# Nanobody edits against the transcriptional repressor NrdR

The target is the transcriptional repressor NrdR from Chloroflexota.

Target sequence: MNCPECNNDSNKVIESRESSNSIRRRRECISCNERFTTYEKIHITSITVVKRDWSKQDFSIEKLERSIRIACAKRPINDLDISKLILDVEKEVNSLNQANVESKKIGEIVINKLKKLDDVSYIRFASVYKDFKNLSYFEDELNDLSKK

Starting nanobody, numbered sequentially: QVQLVESGGGVVQPGRSLRLSCAASGSTYTLLVSGWYRQAPGKQRELVASIRSSDGSTNYADSVKGRFTISRDNSKNTMYLQMNSLKPEDTAVYYCYALYNRGKEISLELMEDYWGQGTQVTVSS

Folding the sequences together gives this model.
Amino acid sequence: MNCPECNNDSNKVIESRESSNSIRRRRECISCNERFTTYEKIHITSITVVKRDWSKQDFSIEKLERSIRIACAKRPINDLDISKLILDVEKEVNSLNQANVESKKIGEIVINKLKKLDDVSYIRFASVYKDFKNLSYFEDELNDLSKK
Amino acid sequence: QVQLVESGGGVVQPGRSLRLSCAASGSTYTLLVSGWYRQAPGKQRELVASIRSSDGSTNYADSVKGRFTISRDNSKNTMYLQMNSLKPEDTAVYYCYALYNRGKEISLELMEDYWGQGTQVTVSS
Repeated sequence: MNCPECNNDSNKVIESRESSNSIRRRRECISCNERFTTYEKIHITSITVVKRDWSKQDFSIEKLERSIRIACAKRPINDLDISKLILDVEKEVNSLNQANVESKKIGEIVINKLKKLDDVSYIRFASVYKDFKNLSYFEDELNDLSKK
Repeated sequence: QVQLVESGGGVVQPGRSLRLSCAASGSTYTLLVSGWYRQAPGKQRELVASIRSSDGSTNYADSVKGRFTISRDNSKNTMYLQMNSLKPEDTAVYYCYALYNRGKEISLELMEDYWGQGTQVTVSS
């Protein structure tokens, strides 16, 4: 753990706060007295997505980002807001602290965030994600849109 | 083919109200989303308010919450934006927007969006 100011690798913890899936630590460099904050988490490097048909694939934030950006294509949305949404999705998926995550759950996380960002992007994403969601739930949601 | 025509823009003093209308014509396509966007000179077009057709849920930009109200009259195929307590910062061209699905099944390749030509709203003393 290297000091961000002087790159010395010795420091002391002056405060710790715990949550269910992380520890926030305030640290002080022994060499230059610079104070900085670190976060400790269980790192799950290989999240497996379990689809409705029980097939499995590795979770890829890059694939998810591409899907989200396709849904947001040509929409008047600030690129920083899209980038923040993608980071918030990754954070929430990791916060589940599970090696196996249903694709339905990942889709729900993205959909709930997109609904607040852009209604068109939300609908586009929902239409693309029907293979990863419980099919009857997605079909019911899409059919309700068409009734009106 | 769908056409969207805005009306109701104009020049008003700060604190006053305007009501914008957007009439849709042309198609029996399924409406998915409708809304209002605005663009001030030199700025990017931004969402003002939108309605999802499925459940009537509305979204508003933070800058207009509590002052603007979006509504829709399905019998007239017309969407409205009631703009109260107008501020100079609300000065922009306002565009109506609608997303339709061309077929019975909703899919990405059947979704088509439409924009109106815009109506100017100017708020100045």

All structures, and all judgments of whether an edit helps binding, are computed rather than measured.

Mutant 1. The edits are R to I at position 52 and D to E at 55, both in CDR2. R52 packs against target D119 and Y122 and salt-bridges D119; D55 has no steady contact. The mutant is predicted to bind about as strongly as the start, which is retained. In a shifted pose, I52 packs against target K115, D119 and Y122, while E55 salt-bridges K115 and hydrogen-bonds Y122, perhaps offsetting the lost bridge.

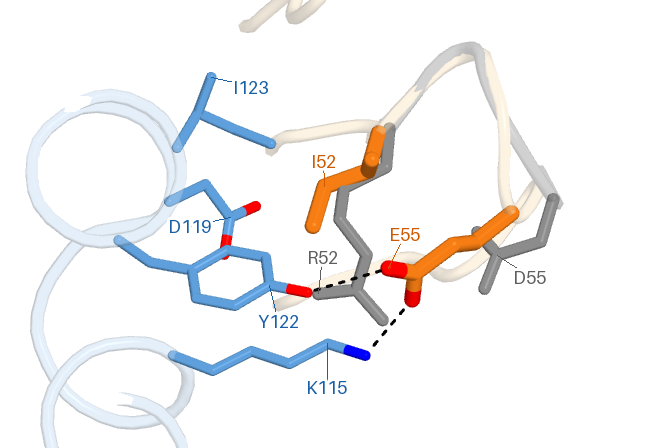
R52I and D55E near target K115, D119 and Y122, with the old binder overlaid on the new pose (old side chains gray, new orange, target blue). Dashes in these pictures mark polar contacts in a single prediction; the discussion ignores those that don't recur across predictions.

Mutant 2. V goes to P at position 33 (CDR1), S to G at 54 (CDR2) and Y to N at 97 (CDR3). V33 packs against target D119 and I123, S54 has no stable partner, and Y97 contacts target R75 and V120. Following these edits, the predicted complex is far less stable. No reliable pose emerges, though proline may distort the backbone at a contact position.

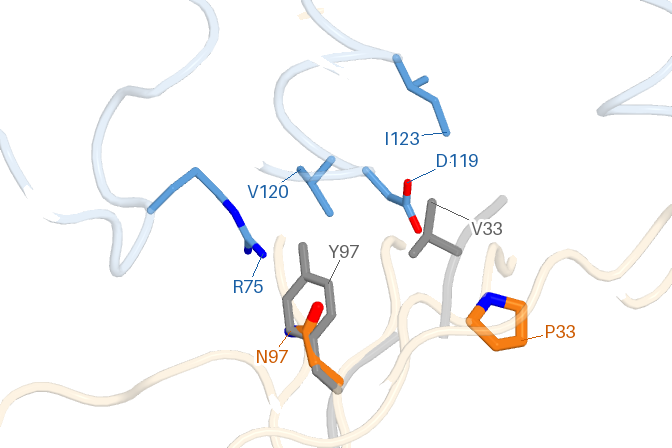
Y97N and V33P overlaid on the earlier pose, near target R75, D119, V120 and I123.

Mutant 3. S goes to Y at position 54, which lacks a steady contact, and D to W at 113 (CDR3), which grazes target R75. The modelled interaction suffers badly. The binder cannot be placed with confidence; either large ring might crowd the interface.

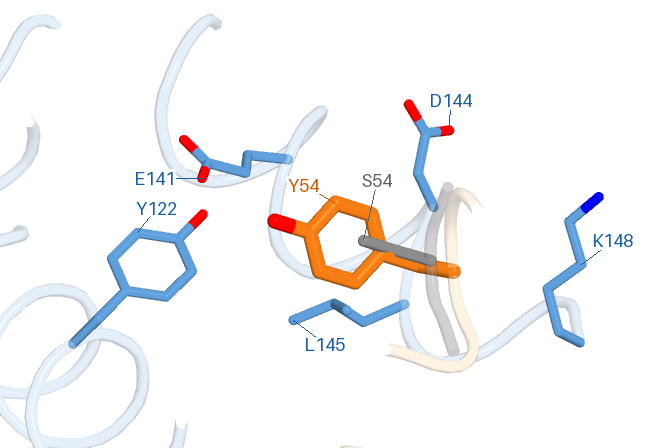
S54Y overlaid on the earlier pose, near target Y122, E141 and L145.

Mutant 4. The edits are S to Y at position 50 (CDR2), S to F at 54 and L to F at 99 (CDR3). S50 hydrogen-bonds target D119, S54 is free, and L99 packs against target V120. Benchmarked against the start, the mutant ranks lower for predicted binding. It docks differently, with Y50 on target I123 and A126, F99 on R124, and F54 brushing N134 and E141. The added bulk may not fit the original pose.

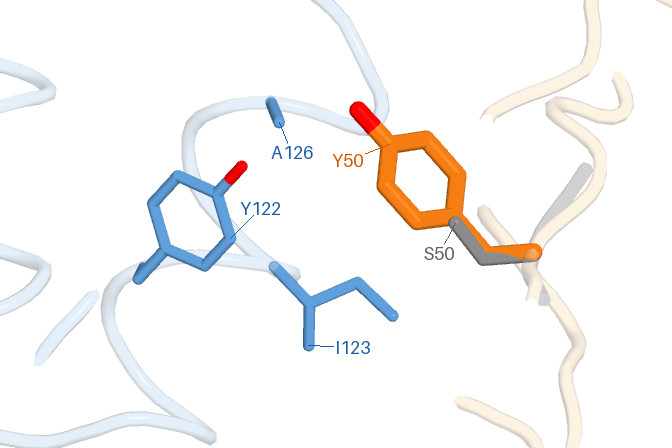
S50Y near target Y122, I123 and A126, with the old binder overlaid on the new pose.

Mutant 5. S goes to V at position 50, S to G at 53 (CDR2) and I to F at 106 (CDR3). Of these, only S50 has a steady partner, target D119. The mutant is expected to bind far less strongly, and its pose is uncertain. Valine, lacking a hydroxyl, cannot keep the D119 hydrogen bond, which may contribute.

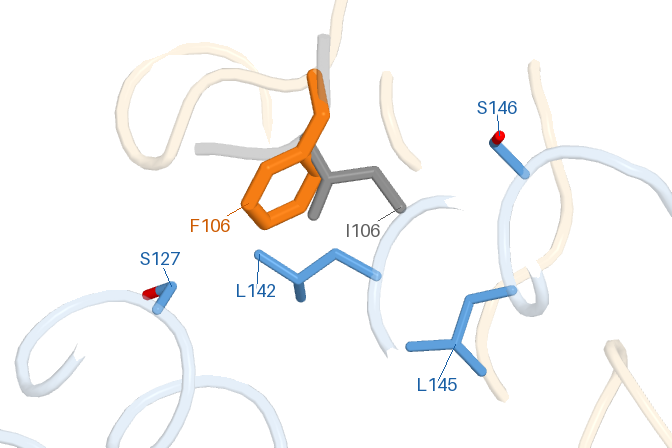
I106F overlaid on the earlier pose, near target S127, L142 and L145.

Mutant 6. S goes to Y at position 57 (CDR2), previously without steady contact, and Y to N at 97. Y97 hydrogen-bonds target R75 and packs against R75 and V120. The computed complex is more stable, and this becomes the best design so far. N97 keeps the hydrogen bond, while Y57 only grazes target S146. Binder Y37 gains a hydrogen bond to target D118, and binder R52 leaves target D119 for Y122. The gain may reflect this resettling more than either new side chain.

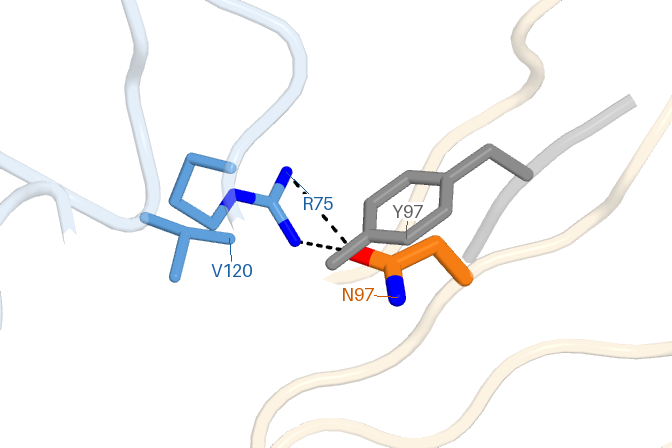
Y97N beside target R75 and V120.

Mutant 7. R goes to S at position 52 and I to P at 106. R52 now hydrogen-bonds target Y122, N143 and S146, and I106 packs against target S127, L135 and F138. The predicted interaction suffers severely, with no dependable pose. Serine is probably too short to replace arginine here, and proline may reshape CDR3.

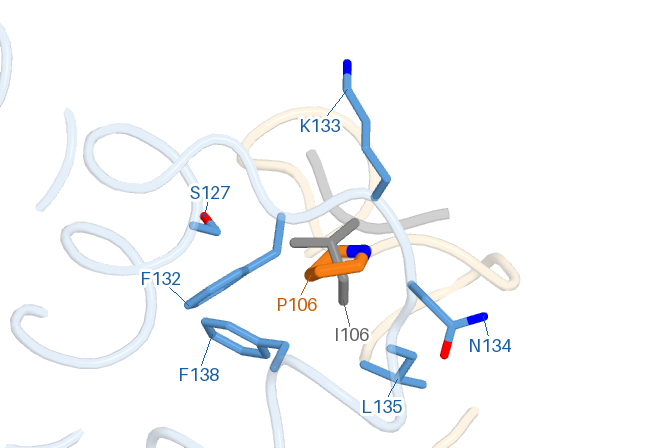
I106P near target S127, F132, L135 and F138.

Mutant 8. The edits are R to T at position 52, S to G at 53, N to Y at 97 and I to P at 106. R52 and I106 have the contacts just described, S53 has no steady one, and N97 hydrogen-bonds target R75. Against the best design so far, the mutant ranks far lower for predicted binding. Its placement is unresolved, but disturbing both 52 and 106 is again a plausible cause.

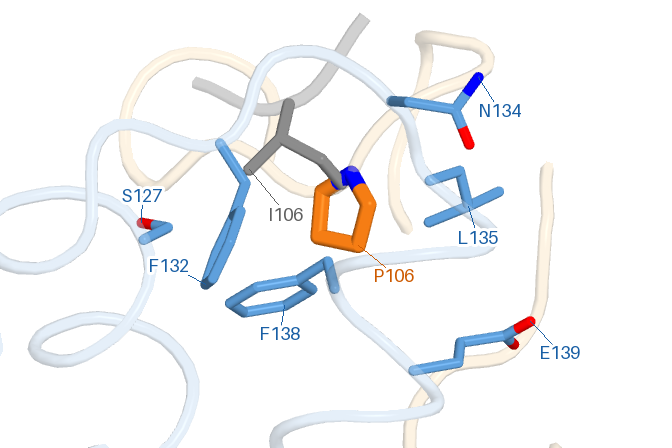
I106P overlaid on the earlier pose, near target S127, L135 and F138.

Mutant 9. R goes to T at position 52 and, in CDR3, E to V at 105 and L to F at 108. R52 holds its hydrogen bonds, E105 grazes target K133, and L108 packs against target R124 and V128. The mutant is predicted to bind much more weakly. F108 adds target I70 and V105 still grazes K133, but T52 only brushes Y122. The extra packing apparently cannot replace the arginine's bonds.

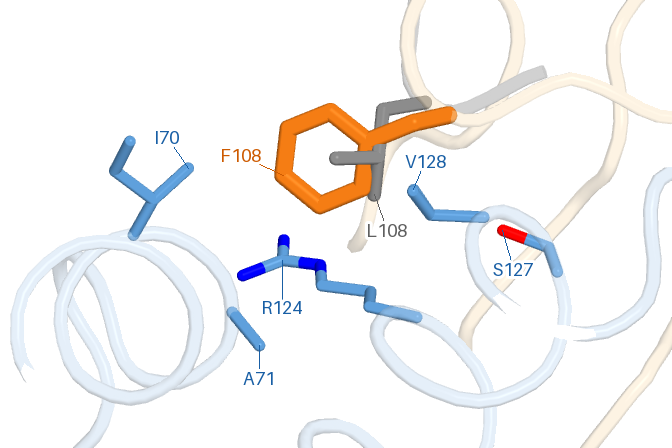
L108F near target I70, R124 and V128.

Mutant 10. R goes to L at position 52 and L to I at 99. R52 bonds to target Y122, N143 and S146; L99 packs against target V120, I123 and R124. The modelled complex is far less stable and has no trustworthy pose. Leucine cannot make those hydrogen bonds, and isoleucine's earlier branching may fit poorly at 99.

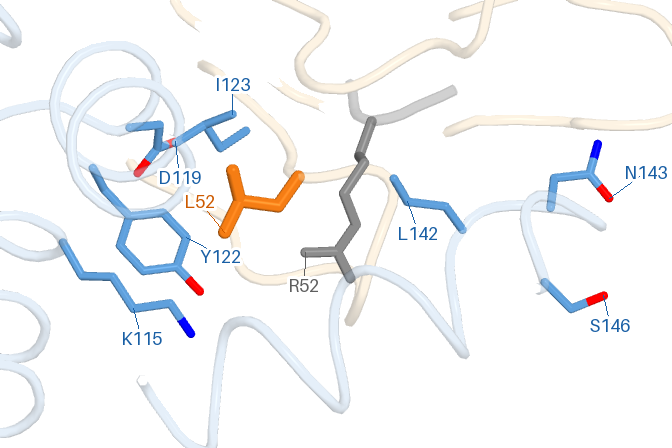
R52L near target Y122, N143 and S146.

Mutant 11. The edits are D to E at position 55, N to R at 59 (CDR2) and E to T at 105. D55 packs against target N143, N59 grazes target K115 and D119, and E105 grazes target K133. The predicted interaction benefits, and all three edits are carried forward. R59 salt-bridges D119, E55 stays on N143, T105 has no steady contact, and binder I106 gains target F132. Giving D119 a positive partner again is a likely, though not isolated, reason.

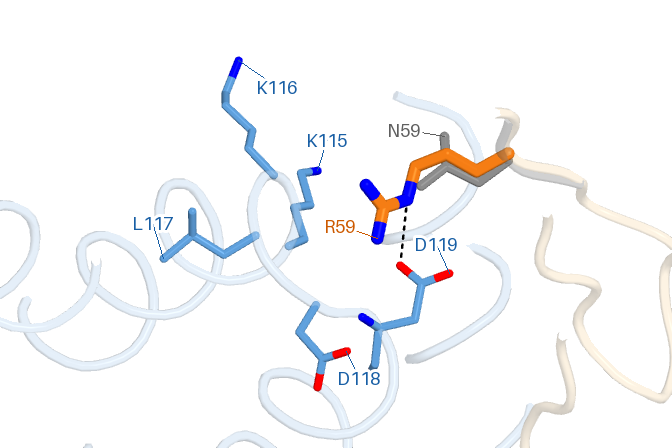
N59R near target K115, K116 and D119.

Mutant 12. R goes to T at position 52 and N to Y at 97. R52 packs against target L142 and hydrogen-bonds N143 and S146; N97 hydrogen-bonds target R75. The mutant ranks below the best design so far for predicted binding. Y97 keeps that bond and regains packing on R75 and V120, but T52 makes no lasting contact and binder Y37 loses target D118. Threonine again seems too small for 52.

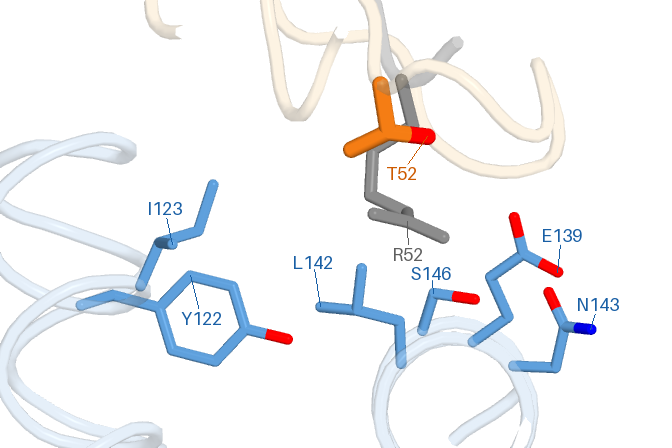
R52T near target L142, N143 and S146.

Mutant 13. R goes to I at position 52, S to G at 53, G to R at 56 (CDR2) and L to N at 110 (CDR3). Only R52 has steady contacts, with target L142, N143 and S146. The mutant is predicted to bind more strongly and becomes the best design so far. I52 packs against target D119, Y122, I123, F138 and L142, while R56 takes over the hydrogen bonds to N143 and S146. G53 grazes F138 and L142, and N110 stays free. The likely advantage is that 52 fills a largely hydrophobic patch while 56 preserves the polar contacts.

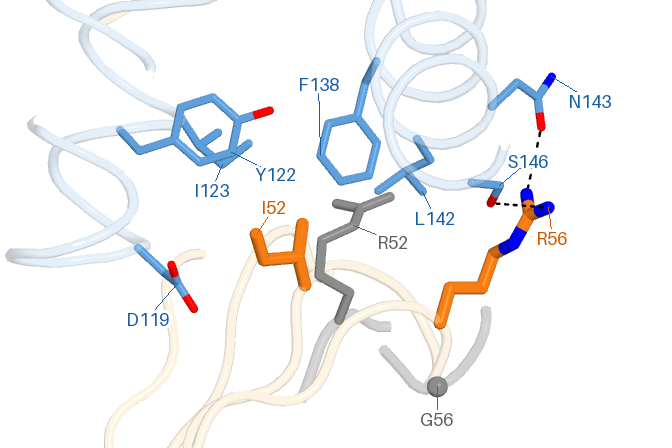
R52I and G56R near target Y122, I123, F138, L142, N143 and S146.

Mutant 14. G goes to P at position 53, Y to N at 57 and L to E at 99. G53 grazes target F138 and L142, Y57 packs against target L145 and S146, and L99 against target V120. The computed complex is far less stable. E99 keeps V120 and salt-bridges target R124, but the pose shifts: P53 has no steady contact, N57 only brushes target K115, and binder L32 and I52 lose F138. Lost hydrophobic packing probably outweighs the new bridge.

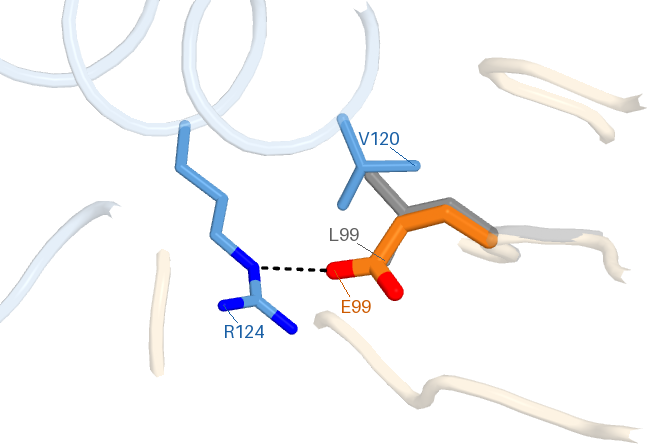
L99E near target V120 and R124, with the old binder overlaid on the new pose.

Mutant 15. The edits are I to S at position 52, G to S at 53, Y to S at 57 and N to Y at 97. I52 fills the hydrophobic patch, G53 borders it, Y57 rests on target L145 and S146, and N97 bonds to target R75. The predicted interaction suffers greatly. S52 and S53 hydrogen-bond target E139, S57 contacts L142 and N143, and Y97 contacts R75 and V120. Small polar side chains appear to be poor substitutes for the lost packing.

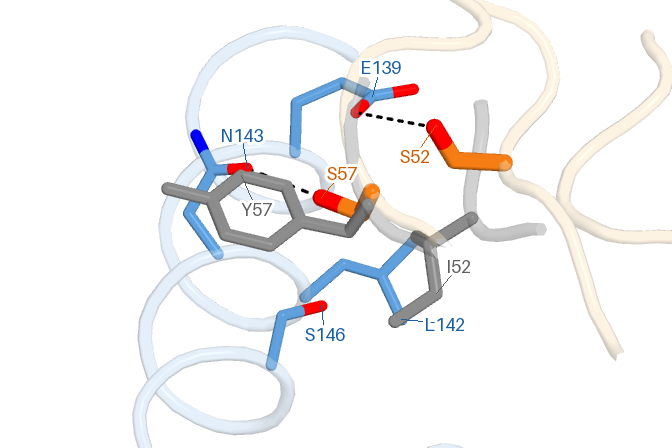
I52S and Y57S near target E139, L142 and N143, with the old binder overlaid on the new pose.

Mutant 13 is the best design overall. It combines the edits of mutants 6, 11 and 13 and ranks far above the start for predicted binding, with a confidently modelled interface.

Final sequence: QVQLVESGGGVVQPGRSLRLSCAASGSTYTLLVSGWYRQAPGKQRELVASIIGSERYTRYADSVKGRFTISRDNSKNTMYLQMNSLKPEDTAVYYCNALYNRGKTISLENMEDYWGQGTQVTVSS

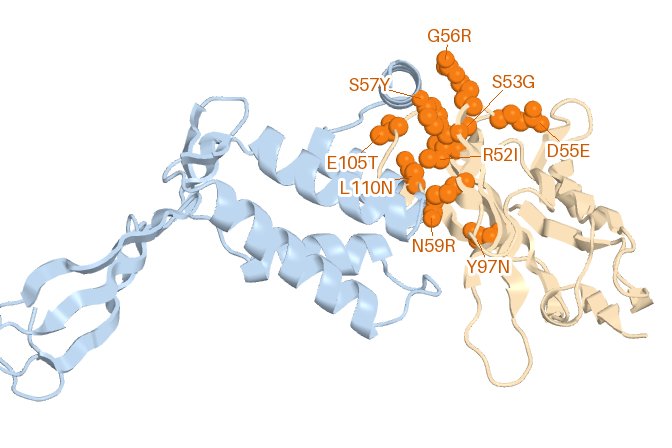
The final complex, with the target pale blue, the binder pale orange and side chains that differ from the start as orange spheres.

The predictions favor a binder that covers the hydrophobic faces of the target's helices and pairs with the polar residues around them. Isoleucine at binder position 52 suits the patch around target Y122, I123, F138 and L142, with arginine at 56 to reach N143 and S146 and tyrosine at 57 to cover L145. Nonpolar binder residues L32, V33, L99, I106 and L108 extend the packing across target V120, V128, F132, L135 and F138. Target D119 is well served by serine at 50 and arginine at 59. The target's R75–P76 loop is held by binder N97 and D113 and framework residues Y37, R45 and W115.

The predictions disfavor serine or threonine at 52, replacing S50, L99 or Y57, aromatic rings at 54, and proline at 33, 53 or 106. Every mutant carries several edits, so these preferences are inferred from combinations.